# Designing a nanobody against a Massilia phage tail assembly protein

The target was a phage tail assembly protein from Massilia, possibly just one domain of it. The site was largely helical, with charged, polar and hydrophobic side chains.

Target sequence: MAKTSNVKMSADGSAADITLTKPLNIDGTNVGALRMREPTVDDQLVHDLTNGSDAAREVEFMAKLCGLAPSNLRAMGLRDYRRVQEAFQLFID

Starting nanobody (VHH, 120 residues): EVQLVESGGGLVQPGGSLRLSCAASGFSFFFFTRAWFRQAPGKEREFVAESSASGSTDYGASVVGRFTMSRDDSKNTVYLQMNSLRAEDTAVYYCAARMALGNPGSYQYWGQGTLVTVSS

Predicted starting complex, target first:
Amino acid sequence: MAKTSNVKMSADGSAADITLTKPLNIDGTNVGALRMREPTVDDQLVHDLTNGSDAAREVEFMAKLCGLAPSNLRAMGLRDYRRVQEAFQLFID
Amino acid sequence: EVQLVESGGGLVQPGGSLRLSCAASGFSFFFFTRAWFRQAPGKEREFVAESSASGSTDYGASVVGRFTMSRDDSKNTVYLQMNSLRAEDTAVYYCAARMALGNPGSYQYWGQGTLVTVSS
């Protein structure tokens, strides 16, 4: 269950903190870190994507967990997006 | 704990058929790409087939036309129907899963494998 030091589970296990390599602009504010909440069974079961490729649906799912719009994650570099994927894996591993 | 478990391997004669199954437990893989790989002794692991969550399939050149992959998301299970088996299909077969975005060849979850032996 080893993950990089750039992705860390919170002390109570309810969230994962993600350190970004490049700031992400969210509504005019540059942020250097994201926080992903623990996904629930409901998040998986009530995954309602009306359109899009598998990748687009994944981004929508990840954005919801981070409290962000999909467009915020779509602007992210793939190196940082891999860290988002790693954070998700902490909760299912 | 997330686990992928293959079954259905065995000994079969050339020209025969086998159906492999891979059941996932501990997590629903409904939006994951599921795949099969194989590794013969002394060889590198070889891509066999993949199925996207939306149902798109792709096959390795050595098996196209002979193998068919399908998925049953209600059972969290994928299948590999292997027809017209040849000696070169002898290998340990692994199922795998990955998220859709990123490096297409980078799978995060793997089963322990099931042995398929094709010999007369």

Every structure and binding outcome here was predicted by computer, and none was measured in an experiment. Numbering runs sequentially along each chain and follows no antibody scheme. All substitutions were in the binder's CDR loops, and each trial was built on and compared with the current lead, the best design up to that point.

## Trial 1: M99F

M99F replaced a flexible methionine in CDR3 with an aromatic ring. The starting design had no reliable docked structure, so M99 had no known partners. In the M99F variant, predicted recognition of the target improved, and it became the current lead. F99 lay against target E58, Q85, F88 and Q89. A rigid ring probably suited this patch, which offered a phenylalanine and the carbon stems of three polar side chains.

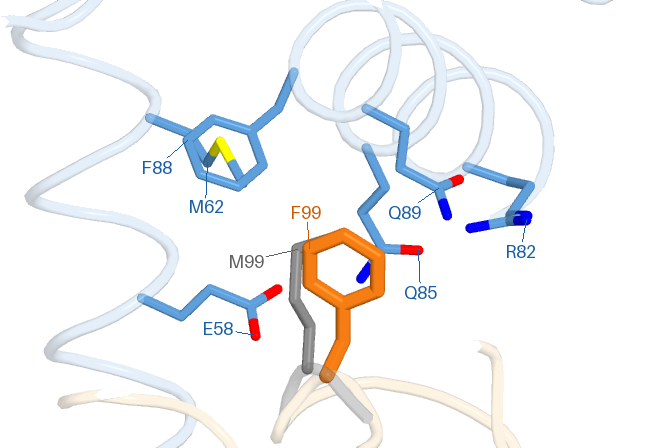
M99F near target E58, Q85, F88 and Q89, with the old side chain gray, the new one orange and target residues blue. The close-ups each come from a single predicted structure, whose polar contacts are dashed; the description keeps to bonds found in a majority of the models.

## Trial 2: A100D

In CDR3, A100 rested on target D54 and made a backbone hydrogen bond to target E58. The predicted binding call for A100D was a large loss, and the complex could no longer be modelled with confidence. Aspartate may have been too big for this spot, and it also put a negative charge beside two acids.

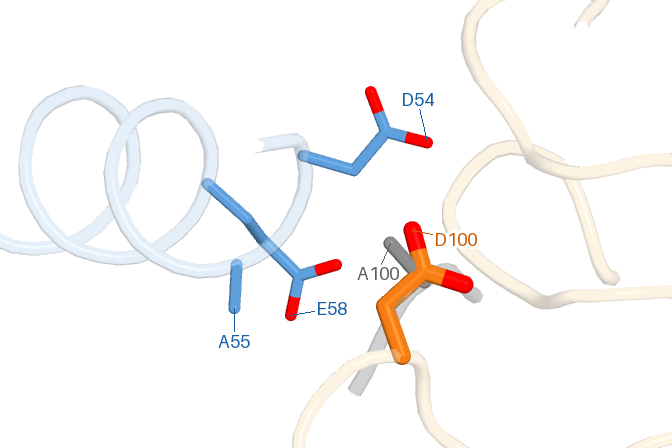
A100D near target D54, A55 and E58.

## Trial 3: A53K/F99L

The backbone of A53, in CDR2, hydrogen-bonded to target D54, while F99 covered target E58, Q85, F88 and Q89. For A53K/F99L, predicted binding was much lower, with no dependable binding mode. Losing the ring was a plausible cause, but this trial could not separate that from adding the lysine.

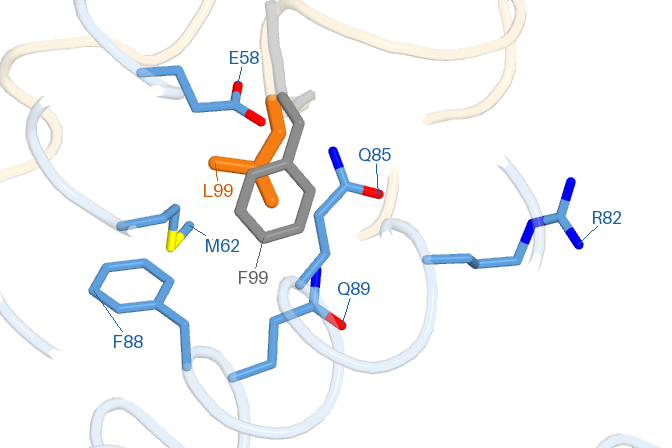
F99L near target E58, Q85, F88 and Q89.

## Trial 4: F27V/Y109D

F27 in CDR1 touched target Q44, F88 and I92. Y109 in CDR3 also touched target I92 and hydrogen-bonded to Q89 and D93. In the prediction, F27V/Y109D looked like a big step backward, and its placement became uncertain. Removing two rings around target I92 probably cost nonpolar contact, and the new aspartate may have repelled target D93. Their separate effects were unknown.

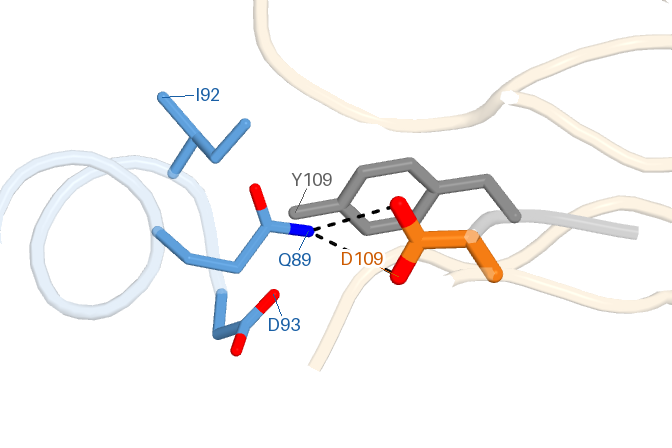
Y109D near target Q89, I92 and D93.

## Trial 5: L101Q

L101 in CDR3 nestled against target A55 and Y81, and its backbone hydrogen-bonded to target E58 and Q85. From what the model said, L101Q likely weakened binding greatly, and no convincing complex emerged. Glutamine could in principle have kept the backbone bonds, so the likelier problem was a polar amide in a hydrophobic niche.

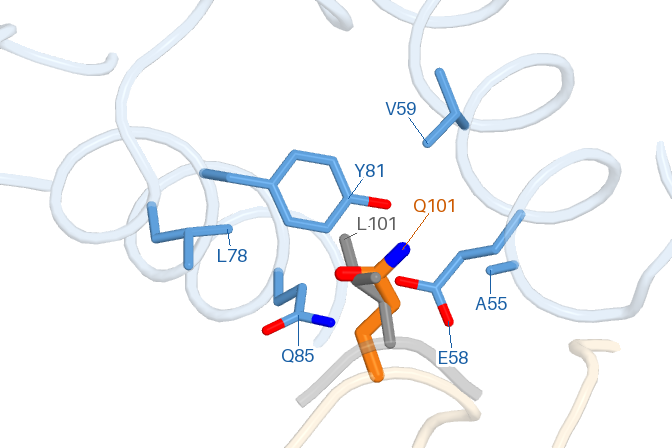
L101Q near target A55, E58, Y81 and Q85.

## Trial 6: S28T/F30I/A53P

In CDR1, S28 grazed target Q44, and F30 leaned on target Q44, H47 and F61. A53 had its backbone bond to target D54. In the S28T/F30I/A53P variant, predicted recognition about equalled that of the current lead, which was kept. T28 still only brushed Q44, I30 shifted to target D48, and P53 touched D54 without the hydrogen bond. Either the lost contacts were dispensable or the new ones compensated.

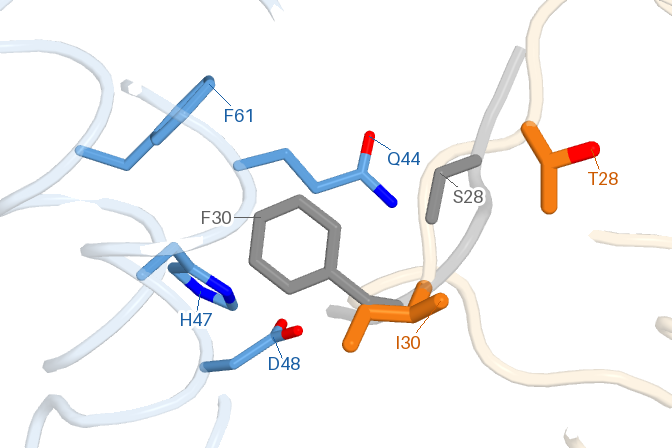
F30I and S28T near target Q44, H47, D48 and F61.

## Trial 7: F99L

F99L alone changed the ring that sat on target E58, Q85, F88 and Q89. The computed binding call was a heavy loss, with no trustworthy docking. This substitution was therefore enough to account for trial 3. Leucine is hydrophobic too, which suggested that the ring's reach and flat shape mattered.

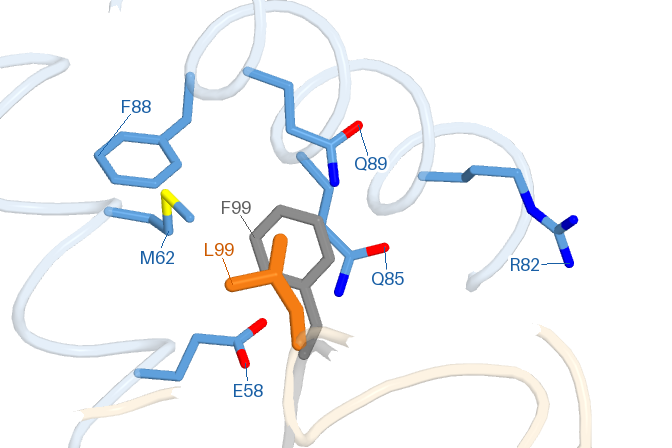
F99L near target E58, Q85, F88 and Q89.

## Trial 8: F99M/L101F

This pair restored methionine where F99 met target E58, Q85, F88 and Q89, and put a ring where L101 met target A55 and Y81. For F99M/L101F, modelled binding was far lower, and the binder found no clear position. A ring at 101 apparently could not make up for the one removed at 99, though its own effect was not isolated.

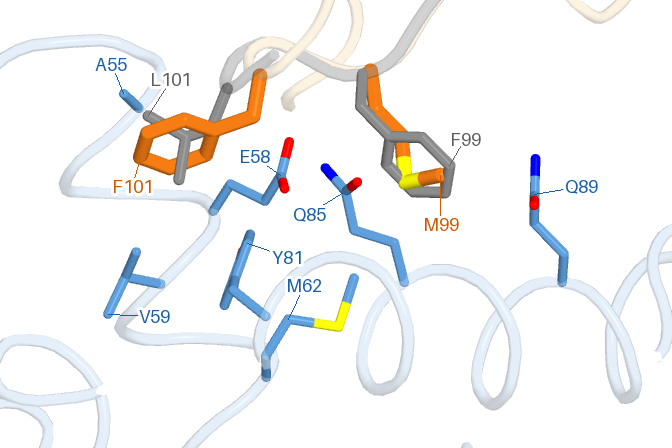
L101F and F99M near target A55, E58, Y81, Q85 and Q89.

## Trial 9: A100K

A100K placed a positive charge where alanine touched target D54 and bonded through its backbone to target E58. As modelled, the mutant looked like a major step backward and had no credible docked structure. Since both charges had now fared badly, the position probably had room only for a small side chain, despite its acidic neighbours.

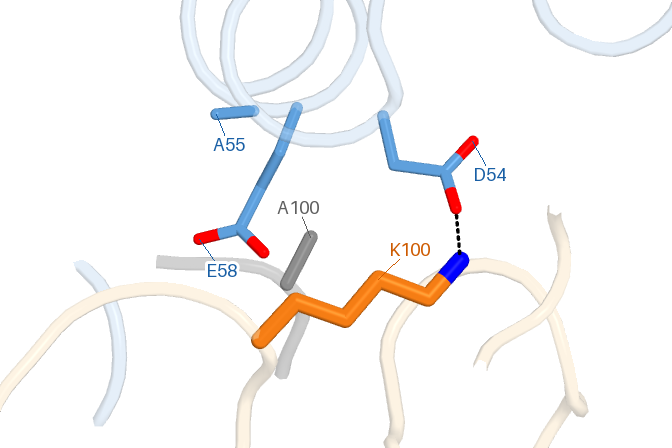
A100K near target D54, A55 and E58.

## Trial 10: F99T

F99T put a short, polar residue in place of the ring on target E58, Q85, F88 and Q89. According to the model, it likely diminished binding severely, and no arrangement of the two proteins was convincing. Threonine was presumably too small to span the patch.

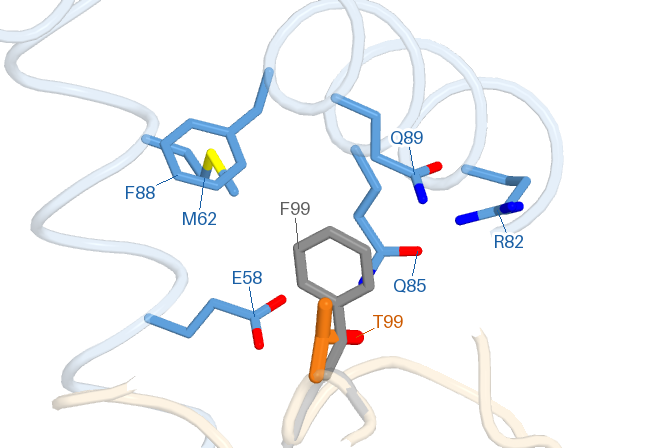
F99T laid onto the earlier design's pose, near target E58, Q85, F88 and Q89.

## Trial 11: S54T/F99Y

Binder S54, in CDR2, hydrogen-bonded to target D54 through both backbone and side chain. F99 had its usual partners, target E58, Q85, F88 and Q89. In the S54T/F99Y variant, predicted recognition was poorer than in the current lead. T54 kept both bonds and added packing on D54. Y99 still touched E58, Q85 and F88, and hydrogen-bonded to Q89 and the backbone of Q85. These added contacts did not explain the decline.

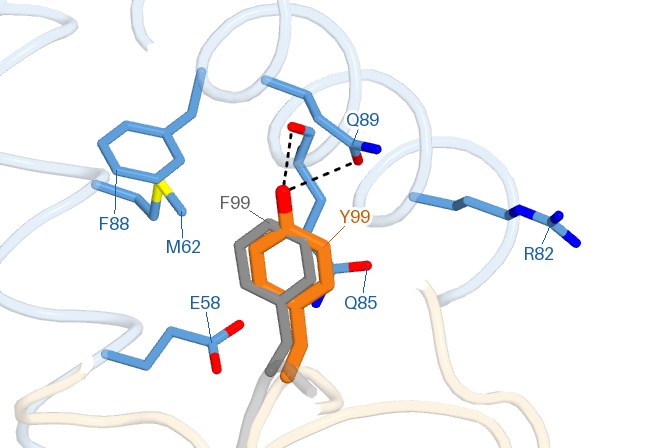
F99Y near target E58, Q85, F88 and Q89.

## Trial 12: F99Y

On its own, F99Y added just a hydroxyl to the ring facing target E58, Q85, F88 and Q89. The predicted binding call was a loss, though milder than for leucine or threonine. This time the docking was unreliable, which cast doubt on the tyrosine's hydrogen bonds in trial 11. The hydroxyl may have crowded the patch or been costly to strip of water.

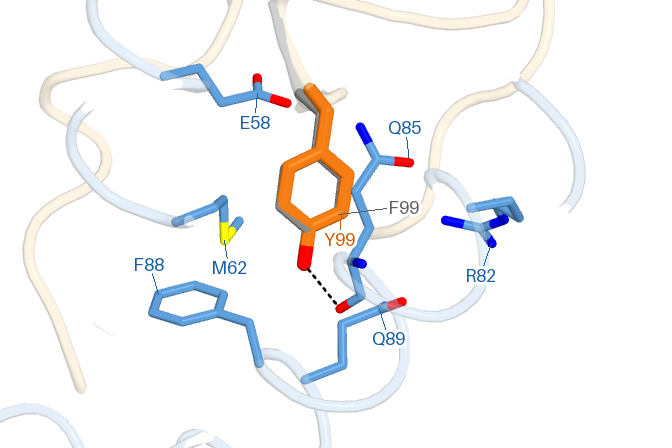
F99Y near target E58, Q85, F88 and Q89.

## Trial 13: S52G/Y109F

Each substitution removed a hydroxyl. S52 in CDR2 hydrogen-bonded to target D54, and Y109 bonded to target Q89 and D93 while touching I92. For S52G/Y109F, predicted binding held about steady, and the current lead stayed. G52 hardly reached D54, F109 rested on Q89 and I92, and binder Q108 gained contact with Q89. The hydrogen bonds thus seemed replaceable, and the ring at 109 may have mattered more.

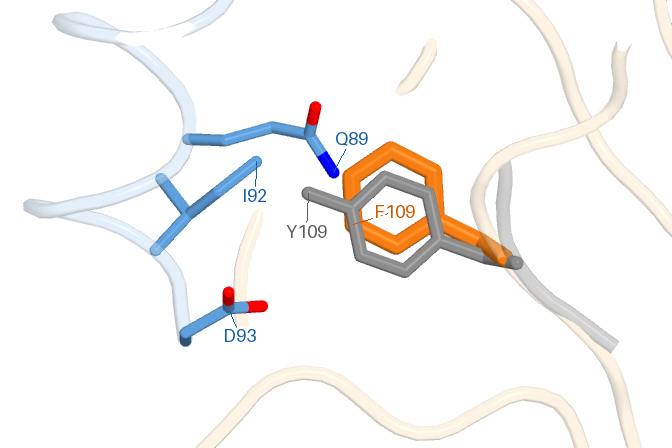
Y109F near target Q89, I92 and D93.

## Trial 14: F30R/F31V/F32N

Three consecutive CDR1 rings were replaced. F30 touched target Q44, H47 and F61, F31 touched target H47, E58, F61 and F88, and F32 touched target F88. By prediction, F30R/F31V/F32N looked like a long step backward, with no well-defined complex. Uncovering the target's aromatic residues was a likely cause, but no single substitution could be blamed.

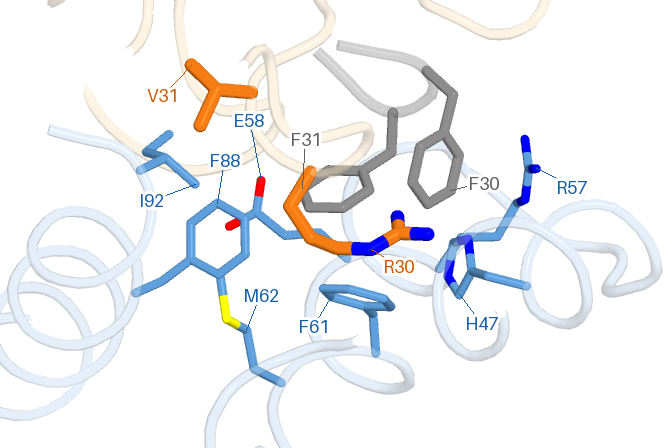
F31V and F30R laid onto the earlier design's pose, near target H47, E58, F61 and F88.

## Trial 15: S28F/F30E/F99M

S28 skimmed target Q44, F30 lay on target Q44, H47 and F61, and F99 covered target E58, Q85, F88 and Q89. From what the model said, S28F/F30E/F99M likely reduced binding. F28 made only glancing contact with Q44, and E30 sat near the like-charged target D48. M99 kept the ring's partners and reached target M62, but binder Y109 lost its bond to Q89. Repulsion and the missing rings could each have contributed.

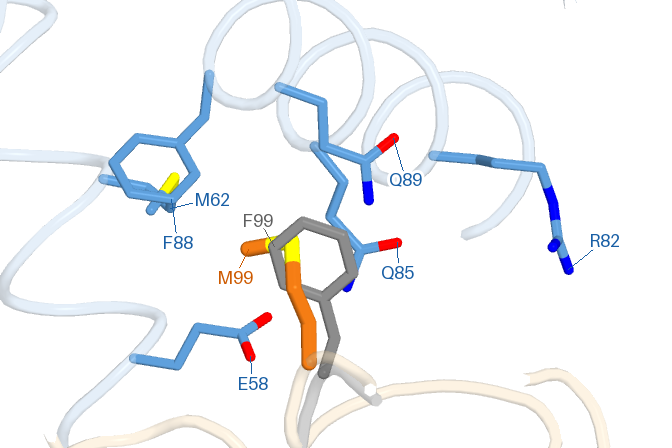
F99M near target E58, M62, Q85, F88 and Q89.

## Trial 16: S28T/A53S

S28 was at the fringe of target Q44, and A53 bonded to target D54 through its backbone. In the S28T/A53S variant, predicted recognition roughly matched that of the current lead, so neither substitution was kept. T28 gained a backbone hydrogen bond to Q44, and S53 added bonds to target D54 and R57. Such bonds may merely have replaced ones made with water.

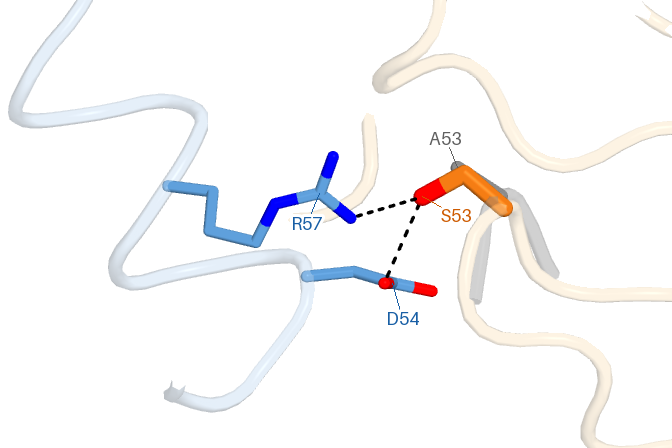
A53S near target D54 and R57.

## Trial 17: S52P/A53S/L101I

S52 and the backbone of A53 hydrogen-bonded to target D54. L101 touched target A55 and Y81, with backbone bonds to E58 and Q85. The computed binding call for S52P/A53S/L101I was a gain, and all three were carried into the new current lead.

P52 made little contact with D54, while S53 kept the backbone bond and added a hydrogen bond to target R57. I101 retained leucine's contacts and also packed against E58. Proline may have stiffened CDR2, or isoleucine may have fitted more closely. Neither was tested alone, and A53S had brought no predicted gain alongside S28T.

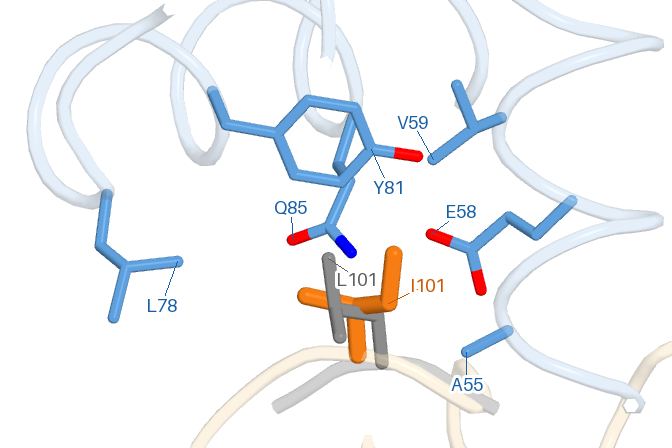
L101I near target A55, E58, Y81 and Q85.

## Trial 18: F29I/F32P

In CDR1, F29 had no consistent target partner, and F32 touched target F88. For F29I/F32P, predicted binding was higher, and the pair entered the current lead. I29 met target D48, and P32 met target D54.

Other contacts shifted too. Binder F30 gained target F88, F31 gained target I92, and S53 added a hydrogen bond to target D54. Binder F27 left F88, and binder V2 lost its packing and backbone bond with I92. A reshaped CDR1 probably seated its remaining rings better, though the credit could not be divided between the substitutions.

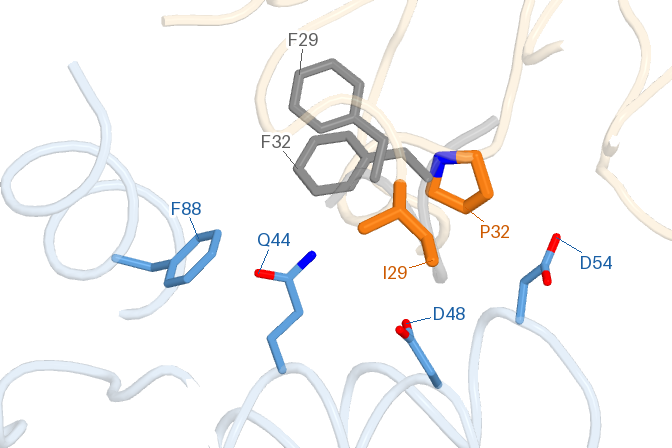
F29I and F32P near target Q44, D48, D54 and F88.

## The best design and what the target wants

The best design carried F29I/F32P/S52P/A53S/M99F/L101I. Its predicted binding was far better than the starting design's, and its interface was modelled with moderate confidence.

Final sequence: EVQLVESGGGLVQPGGSLRLSCAASGFSIFFPTRAWFRQAPGKEREFVAESPSSGSTDYGASVVGRFTMSRDDSKNTVYLQMNSLRAEDTAVYYCAARFAIGNPGSYQYWGQGTLVTVSS

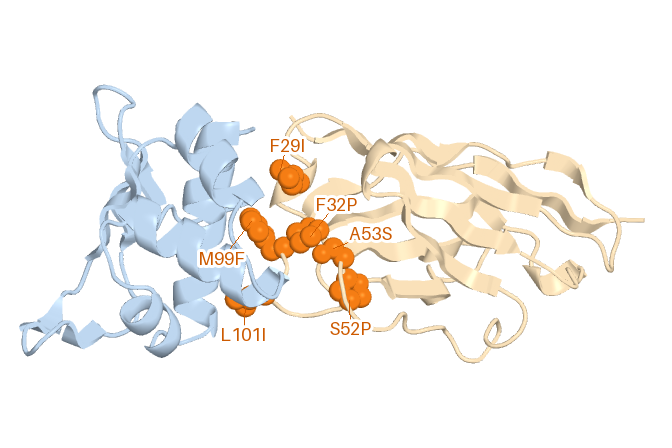
The final complex, with the target pale blue, the binder pale orange and side chains that differ from the start as orange spheres.

The predictions most clearly favored three adjacent CDR3 residues. Position 99 needed phenylalanine, finally set against target E58, M62, Q85, F88 and Q89, and even tyrosine fell short. Position 100 favored a small alanine beside target D54 and E58. Position 101 favored an aliphatic side chain, isoleucine or leucine, against target A55 and Y81.

Around that core, the favored design kept CDR1 rings, with F27 and F31 on target I92 and F30 on target Q44, H47, F61 and F88. I29 and P32 added packing on target D48 and D54. CDR2 met target D54 through S53 and accepted proline at 52. Near target Q89 and D93, position 109 accepted tyrosine or phenylalanine.

The predictions argued against charge at 100, a polar residue at 101 and removing several rings at once. Acids near target D48 or D93 were suspect, though tested only in combinations. Overall, the predictions favored well-fitted nonpolar side chains more than extra hydrogen bonds.